Engineer: The target is N-alpha-acetyltransferase 50: MKGSRIELGDVTPHNIKQLKRLNQVIFPVSYNDKFYKDVLEVGELAKLAYFNDIAVGAVCCRVDHSQNQKRLYIMTLGCLAPYRRLGIGTKMLNHVLNICEKDGTFDNIY

The starting nanobody, numbered sequentially along its chain, is: EVQLVESGGGVVQPGGSLRLSCAASGFTSDTPRDSWVRQAPGKGPEWVSSIFDLADVDLYADSVKGRFTISRDNSKNTLYLQMNSLRPEDTALYYCAKEEGGDEPKFYSSQGTLVTVSS

Analyst: All structures and changes in binding here are computed predictions, unconfirmed by measurement.

Engineer: The binder's Phe52 rests against target Ile74 and Leu77, and its Ala55 against Leu77 and Gly78. Is F52M+A55H enhancing, neutral or detrimental for affinity?

Analyst: Strongly detrimental, by prediction. No reliable bound arrangement emerges. Histidine may crowd the space around alanine, or methionine may replace the aromatic ring poorly, but the two effects cannot be separated.

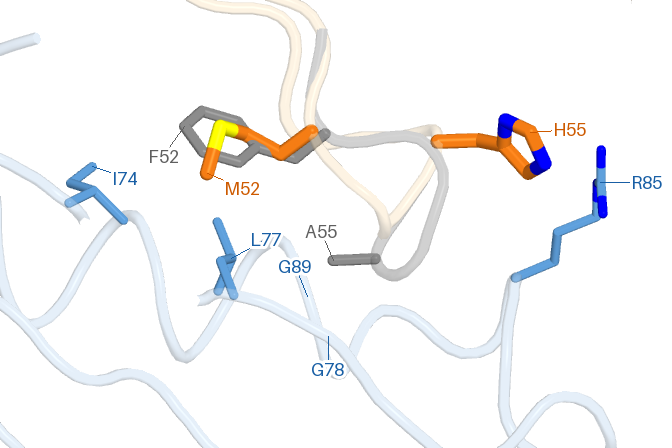
F52M+A55H is laid onto the earlier pose near target Ile74, Leu77 and Gly78, with old side chains gray, new ones orange and target residues blue. In every panel, a dashed line is a polar contact in that particular model; the text follows the consensus of the predictions, so the two can differ.

Engineer: A55W+E99I changes that same alanine and the binder's Glu99, which hydrogen-bonds to target Tyr73. Is it expected to keep, gain or lose binding?

Analyst: Likely to lose a great deal, with no dependable placement on the target. Isoleucine cannot make that hydrogen bond, and tryptophan is probably too bulky beside target Leu77 and Gly78.

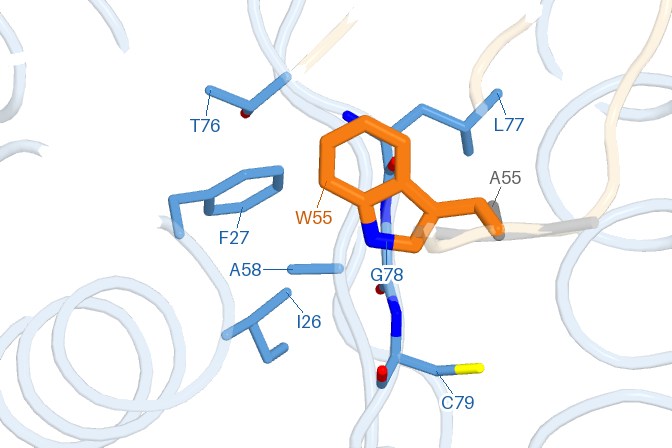
A55W is laid onto the earlier pose near target Phe27, Leu77 and Gly78.

Engineer: The binder's Asp103 touches target Asn32. Would D103P help or hurt the interaction?

Analyst: Neither, really, in the prediction, so the baseline stays. Proline still touches Asn32, which suggests this contact does not need a negative charge.

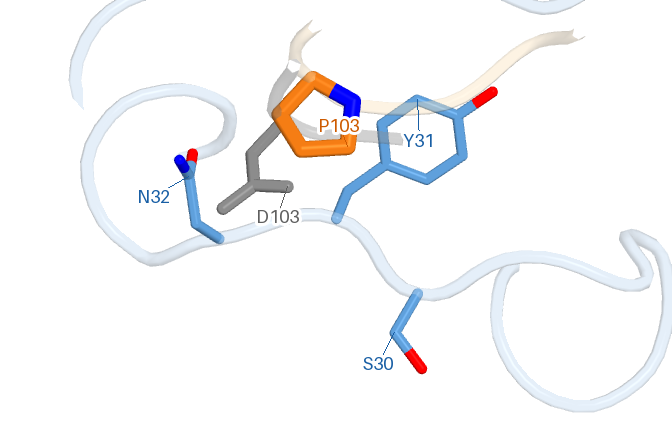
D103P is shown with target Ser30, Tyr31 and Asn32.

Engineer: What do you anticipate from A55D alone, where the alanine meets target Leu77 and Gly78?

Analyst: A decline in predicted binding, and an uncertain pose. Aspartate probably pays a price for shedding water beside a nonpolar side chain, and it also needs more room than alanine.

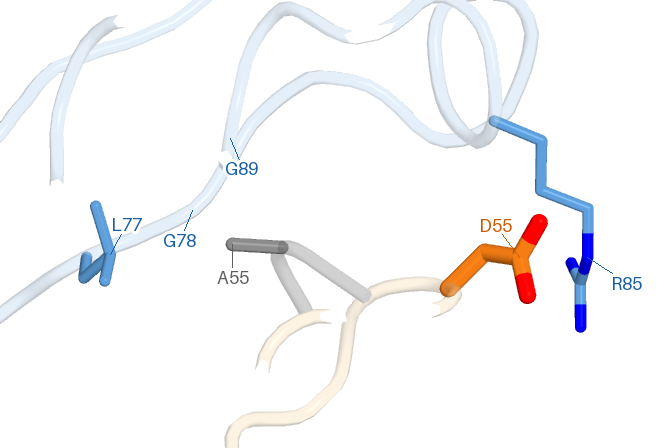
A55D is laid onto the earlier pose near target Leu77, Gly78 and Arg85.

Engineer: The binder's Val57 sits against target Leu77, Gly89, Thr90 and Leu93, and its Asp103 against Asn32. How would you classify V57N+D103K?

Analyst: Highly detrimental to predicted affinity. The binder cannot be placed with confidence. Polar asparagine plausibly suits valine's largely hydrophobic patch poorly, though the charge reversal at 103 may contribute.

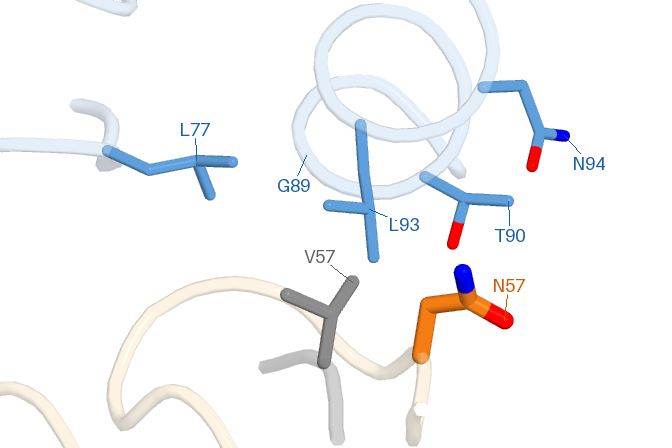
V57N is shown with target Leu77, Gly89, Thr90 and Leu93.

Engineer: The binder's Pro32 grazes target Phe27 and Tyr31. Its Leu54 lies against target Phe27 and Arg84, with backbone hydrogen bonds to Cys79 and Arg84. Does P32D+L54E keep, gain or lose binding?

Analyst: It is predicted to lose binding, and its contacts are unresolved. Two carboxylates near the nonpolar ring of Phe27 may be unfavorable, but neither can be singled out.

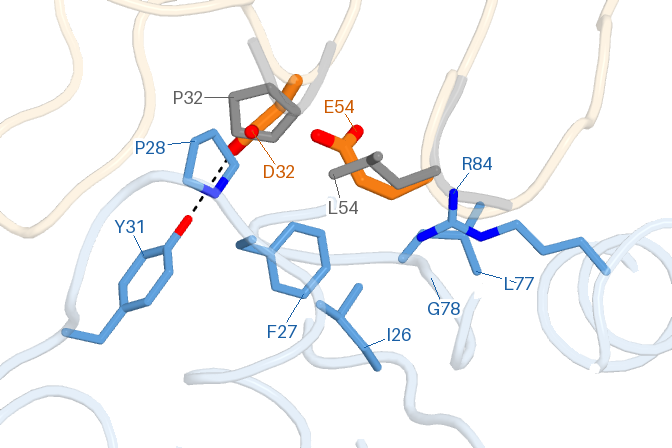
P32D+L54E is shown with target Phe27, Tyr31 and Arg84.

Engineer: L54H+G101A replaces that same leucine and the binder's Gly101, which only brushes target Val29 and Tyr31. Would it help or hurt?

Analyst: Help, according to the prediction, and this becomes the baseline. His54 keeps leucine's contacts and backbone bonds while adding target Ile26. Ala101 settles against Val29 and Tyr31, and the binder's Asp56 gains a hydrogen bond to the backbone of target Arg85. Closer packing at either mutated site could explain the gain.

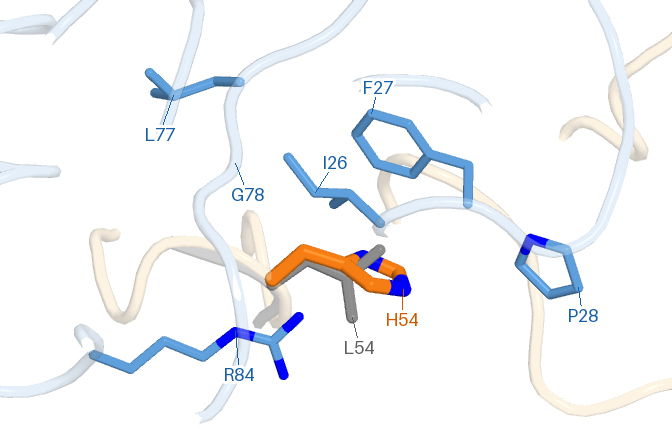
L54H is shown with target Ile26, Phe27 and Arg84.

Engineer: In this baseline, the binder's Pro32 rests on target Phe27. What outcome would you expect from P32W?

Analyst: A steep decline in computed binding. Tryptophan keeps Phe27 and reaches target Ile74 through Leu77, and some contacts appear elsewhere. However, the binder's Trp47, His54 and Val57 lose their packing against target Tyr110, Arg84 and Leu77, respectively. The large ring seems to win its contacts by displacing established ones.

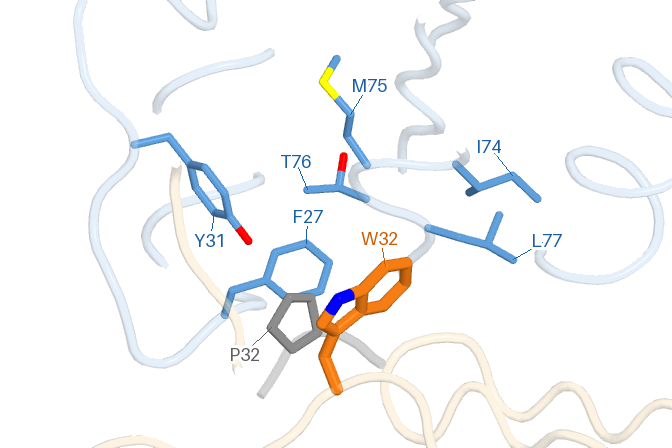
P32W is shown with target Phe27, Ile74, Met75, Thr76 and Leu77.

Engineer: The binder's Asp30 scarcely reaches target Pro28. Is D30M enhancing, neutral or detrimental?

Analyst: Detrimental, as modelled. Methionine makes fuller contact with Pro28, and the binder's Glu99 and Pro105 now lie against target Tyr73. These added contacts do not explain the loss.

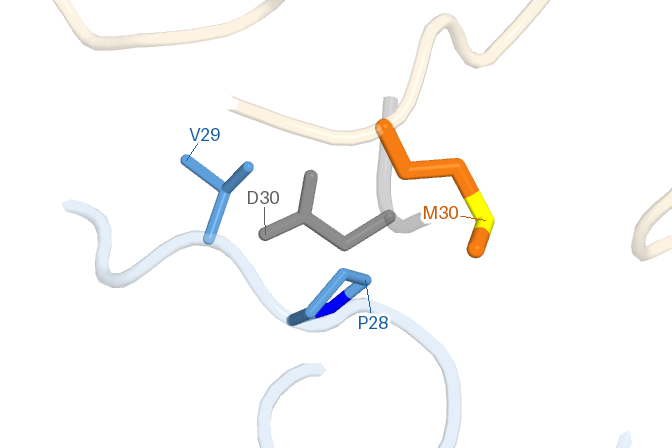
D30M is shown with target Pro28 and Val29.

Engineer: The binder's Leu59 now contacts target Ile109 and Tyr110, while its Glu99 still bonds to Tyr73. Should L59T+E99R keep, gain or lose binding?

Analyst: It is expected to lose heavily, with no trustworthy pose. Threonine offers less hydrophobic surface, and arginine replaces a hydrogen-bond acceptor with a longer, positive donor. Either could be responsible.

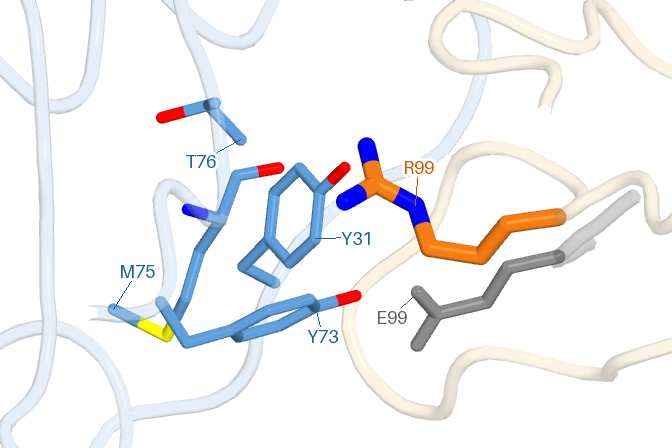
E99R is laid onto the earlier pose near target Tyr31, Tyr73 and Met75.

Engineer: The binder's Ala101 sits against target Val29 and Tyr31. Does A101L help or hurt?

Analyst: Neither, really: predicted binding is about level, and alanine stays. Leucine contacts target Tyr73 and Met75 instead, apparently trading one hydrophobic patch for a comparable one.

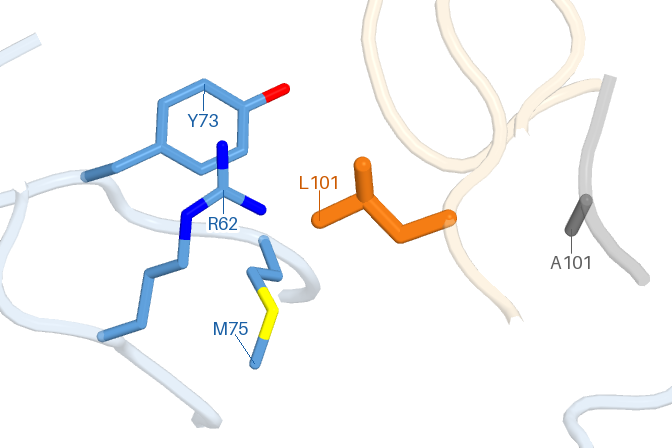
A101L is shown near target Arg62, Tyr73 and Met75, with the old binder laid onto the new pose.

Engineer: The binder's His54 touches target Ile26, Phe27 and Arg84, and its Ala55 touches Leu77. What do you anticipate from H54L+A55S?

Analyst: A large predicted decline. Leu54 keeps the backbone bonds but packs only against Phe27, while Ser55 meets target Leu77 and Gly78 and hydrogen-bonds to the Leu77 backbone. The binder's Pro32, Trp47 and Asp56 lose their contacts with target Phe27, Tyr110 and Arg85, respectively. The loop may sit differently, at a cost the new bond cannot repay, though neither mutation is isolated.

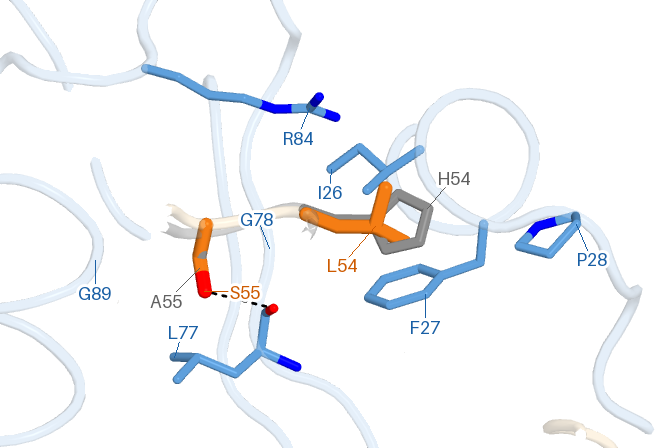
H54L+A55S is shown with target Ile26, Phe27, Leu77, Gly78 and Arg84.

Engineer: The binder's Arg33 lies against target Tyr73 and hydrogen-bonds to the backbones of Ile74 and Tyr110. How do you classify R33M?

Analyst: Severely detrimental in the prediction, leaving the pose in doubt. Methionine is long enough for packing but cannot donate those hydrogen bonds, so arginine probably anchors the binder across two target strand segments.

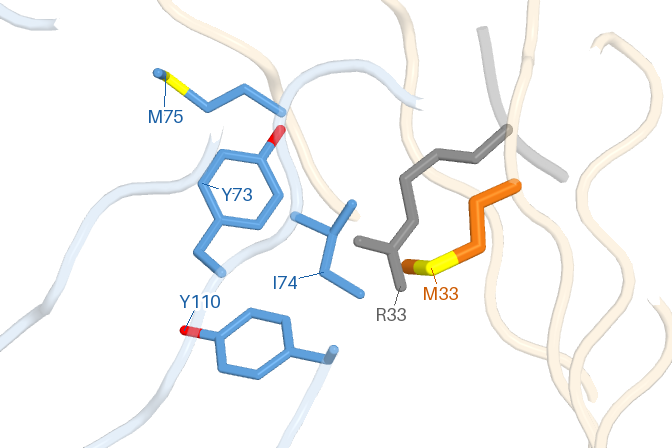
R33M is shown with target Tyr73, Ile74 and Tyr110.

Engineer: The binder's Phe52 covers target Ile74 and Leu77. Is F52V expected to keep, gain or lose binding?

Analyst: Likely to lose a lot. Valine reaches only Leu77. Despite a few new contacts elsewhere, the binder's Arg33 and Trp47 let go of target Tyr110, and its Pro32 leaves Phe27. Being hydrophobic seems insufficient here without the ring's size and shape.

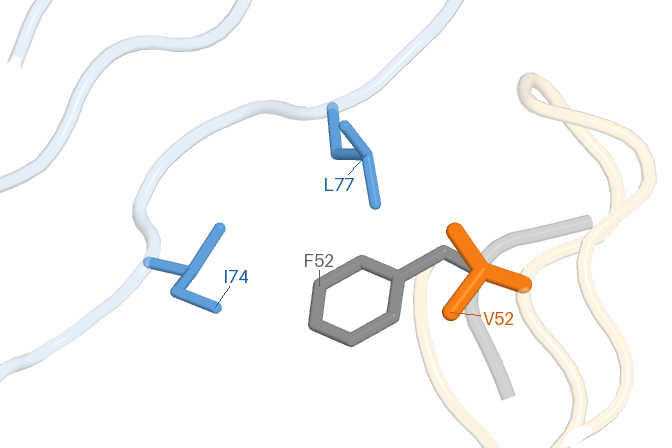
F52V is shown with target Ile74 and Leu77.

Engineer: The binder's Ser29 has no consistent target contact in the baseline. Would S29F help or hurt?

Analyst: Help, by prediction, and it joins the baseline. Phe29 has no lasting contact either, but the binder's Pro32 gains target Thr76, and its Ala101 exchanges target Tyr31 for Tyr73 and Met75. The effect may be indirect, through the shape of the binder's loops.

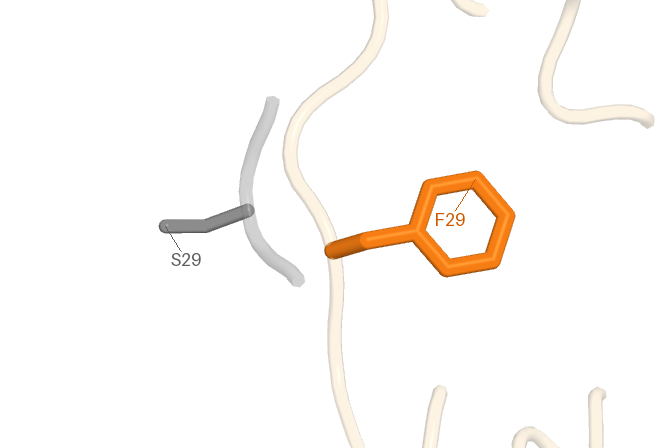
S29F is shown with no target residue close enough to draw.

Engineer: The binder's His54 now packs against target Ile26 and Phe27, retaining its backbone bonds to Cys79 and Arg84. What would you expect from H54R?

Analyst: A decline in modelled binding. Arginine keeps those contacts and adds a hydrogen bond to the Ile26 backbone, but brings its positive charge against target Arg84. Repulsion may outweigh the extra bond. The binder's Ala101 also loses target Tyr73.

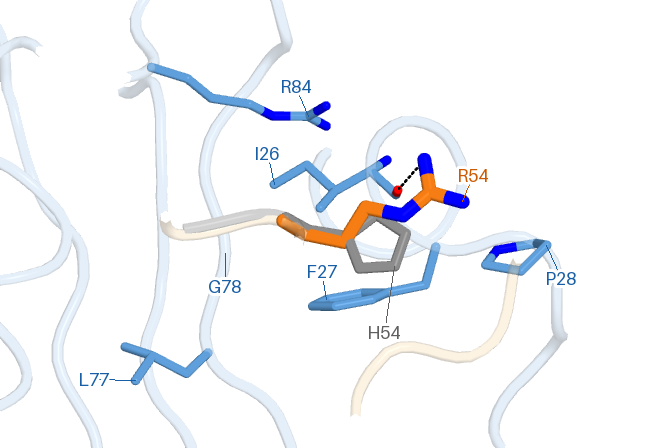
H54R is shown with target Ile26, Phe27 and Arg84.

Engineer: The binder's Ala55 meets target Leu77 and Gly78. Its Asp103 now touches target Lys34, lies near the like-charged Asp38 and bonds through its backbone to Arg62. Is A55Y+D103L enhancing, neutral or detrimental?

Analyst: Very detrimental to predicted affinity, with no well-defined complex. Crowding by tyrosine would fit the decline of every design that enlarges Ala55, although D103L may share the blame.

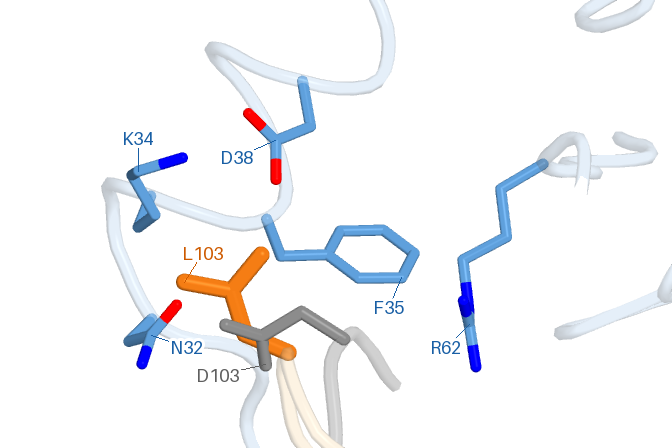
D103L is shown with target Lys34, Asp38 and Arg62.

Engineer: The binder's Phe107 makes no persistent contact with the target. Does F107D keep, gain or lose binding?

Analyst: It is predicted to gain binding, and becomes the baseline. Asp107 has no regular target partner either, and the binder's Pro105 loses its contact with target Tyr73. The contacts leave this improvement unexplained.

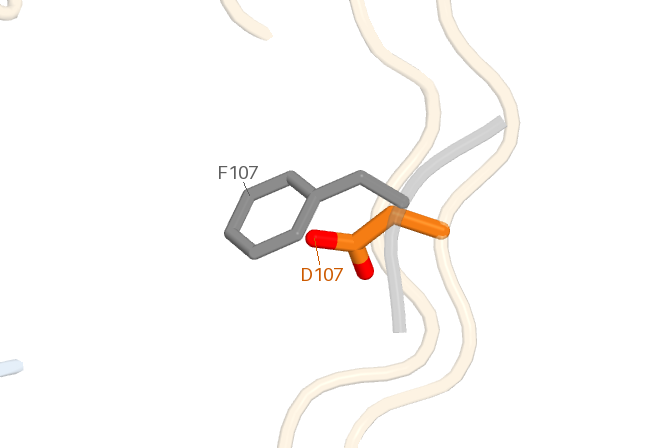
F107D is shown with no target residue near enough to draw.

Engineer: Which design is best overall?

Analyst: The one carrying S29F+L54H+G101A+F107D, predicted to be far better than the start, with a confidently modelled interface: EVQLVESGGGVVQPGGSLRLSCAASGFTFDTPRDSWVRQAPGKGPEWVSSIFDHADVDLYADSVKGRFTISRDNSKNTLYLQMNSLRPEDTALYYCAKEEAGDEPKDYSSQGTLVTVSS

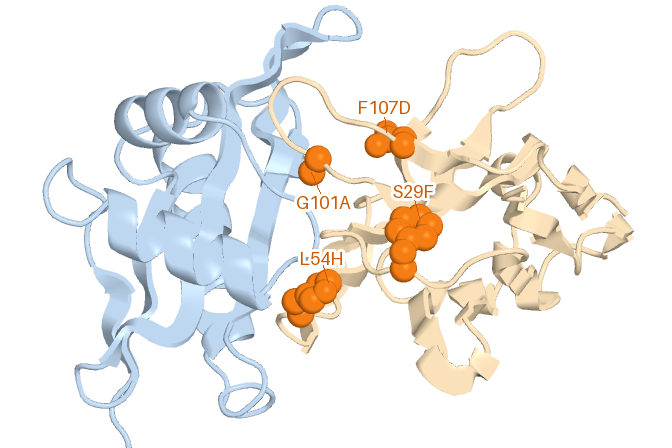
The whole final complex shows the target in pale blue and the binder in pale orange, with side chains that differ from the start as orange spheres.

Engineer: What does this target want from a binder?

Analyst: The predictions favor closely fitted hydrophobic packing around target Leu77, supplied by the binder's aromatic Phe52, small Ala55 and nonpolar Val57. Beside them, His54 fits against target Ile26, Phe27 and Arg84 while its backbone pairs with Cys79. The binder's Arg33 provides hydrogen-bond donors for the target backbone at Ile74 and Tyr110.

The favored design also keeps binder Trp47 and Leu59 against target Tyr110, and Glu99 bonded to target Tyr73, though binder positions 57, 59 and 99 change only in paired mutations, and 47 never changes. Binder position 101 accepts alanine or leucine, while Phe29 and Asp107 appear to help without steady contact.

The predictions argue against enlarging binder Ala55, shrinking Phe52, removing Arg33's donors, or placing tryptophan at 32, methionine at 30 or a charged side chain at 54. Extra contacts alone do not assure better predicted binding, especially when established ones are lost in exchange.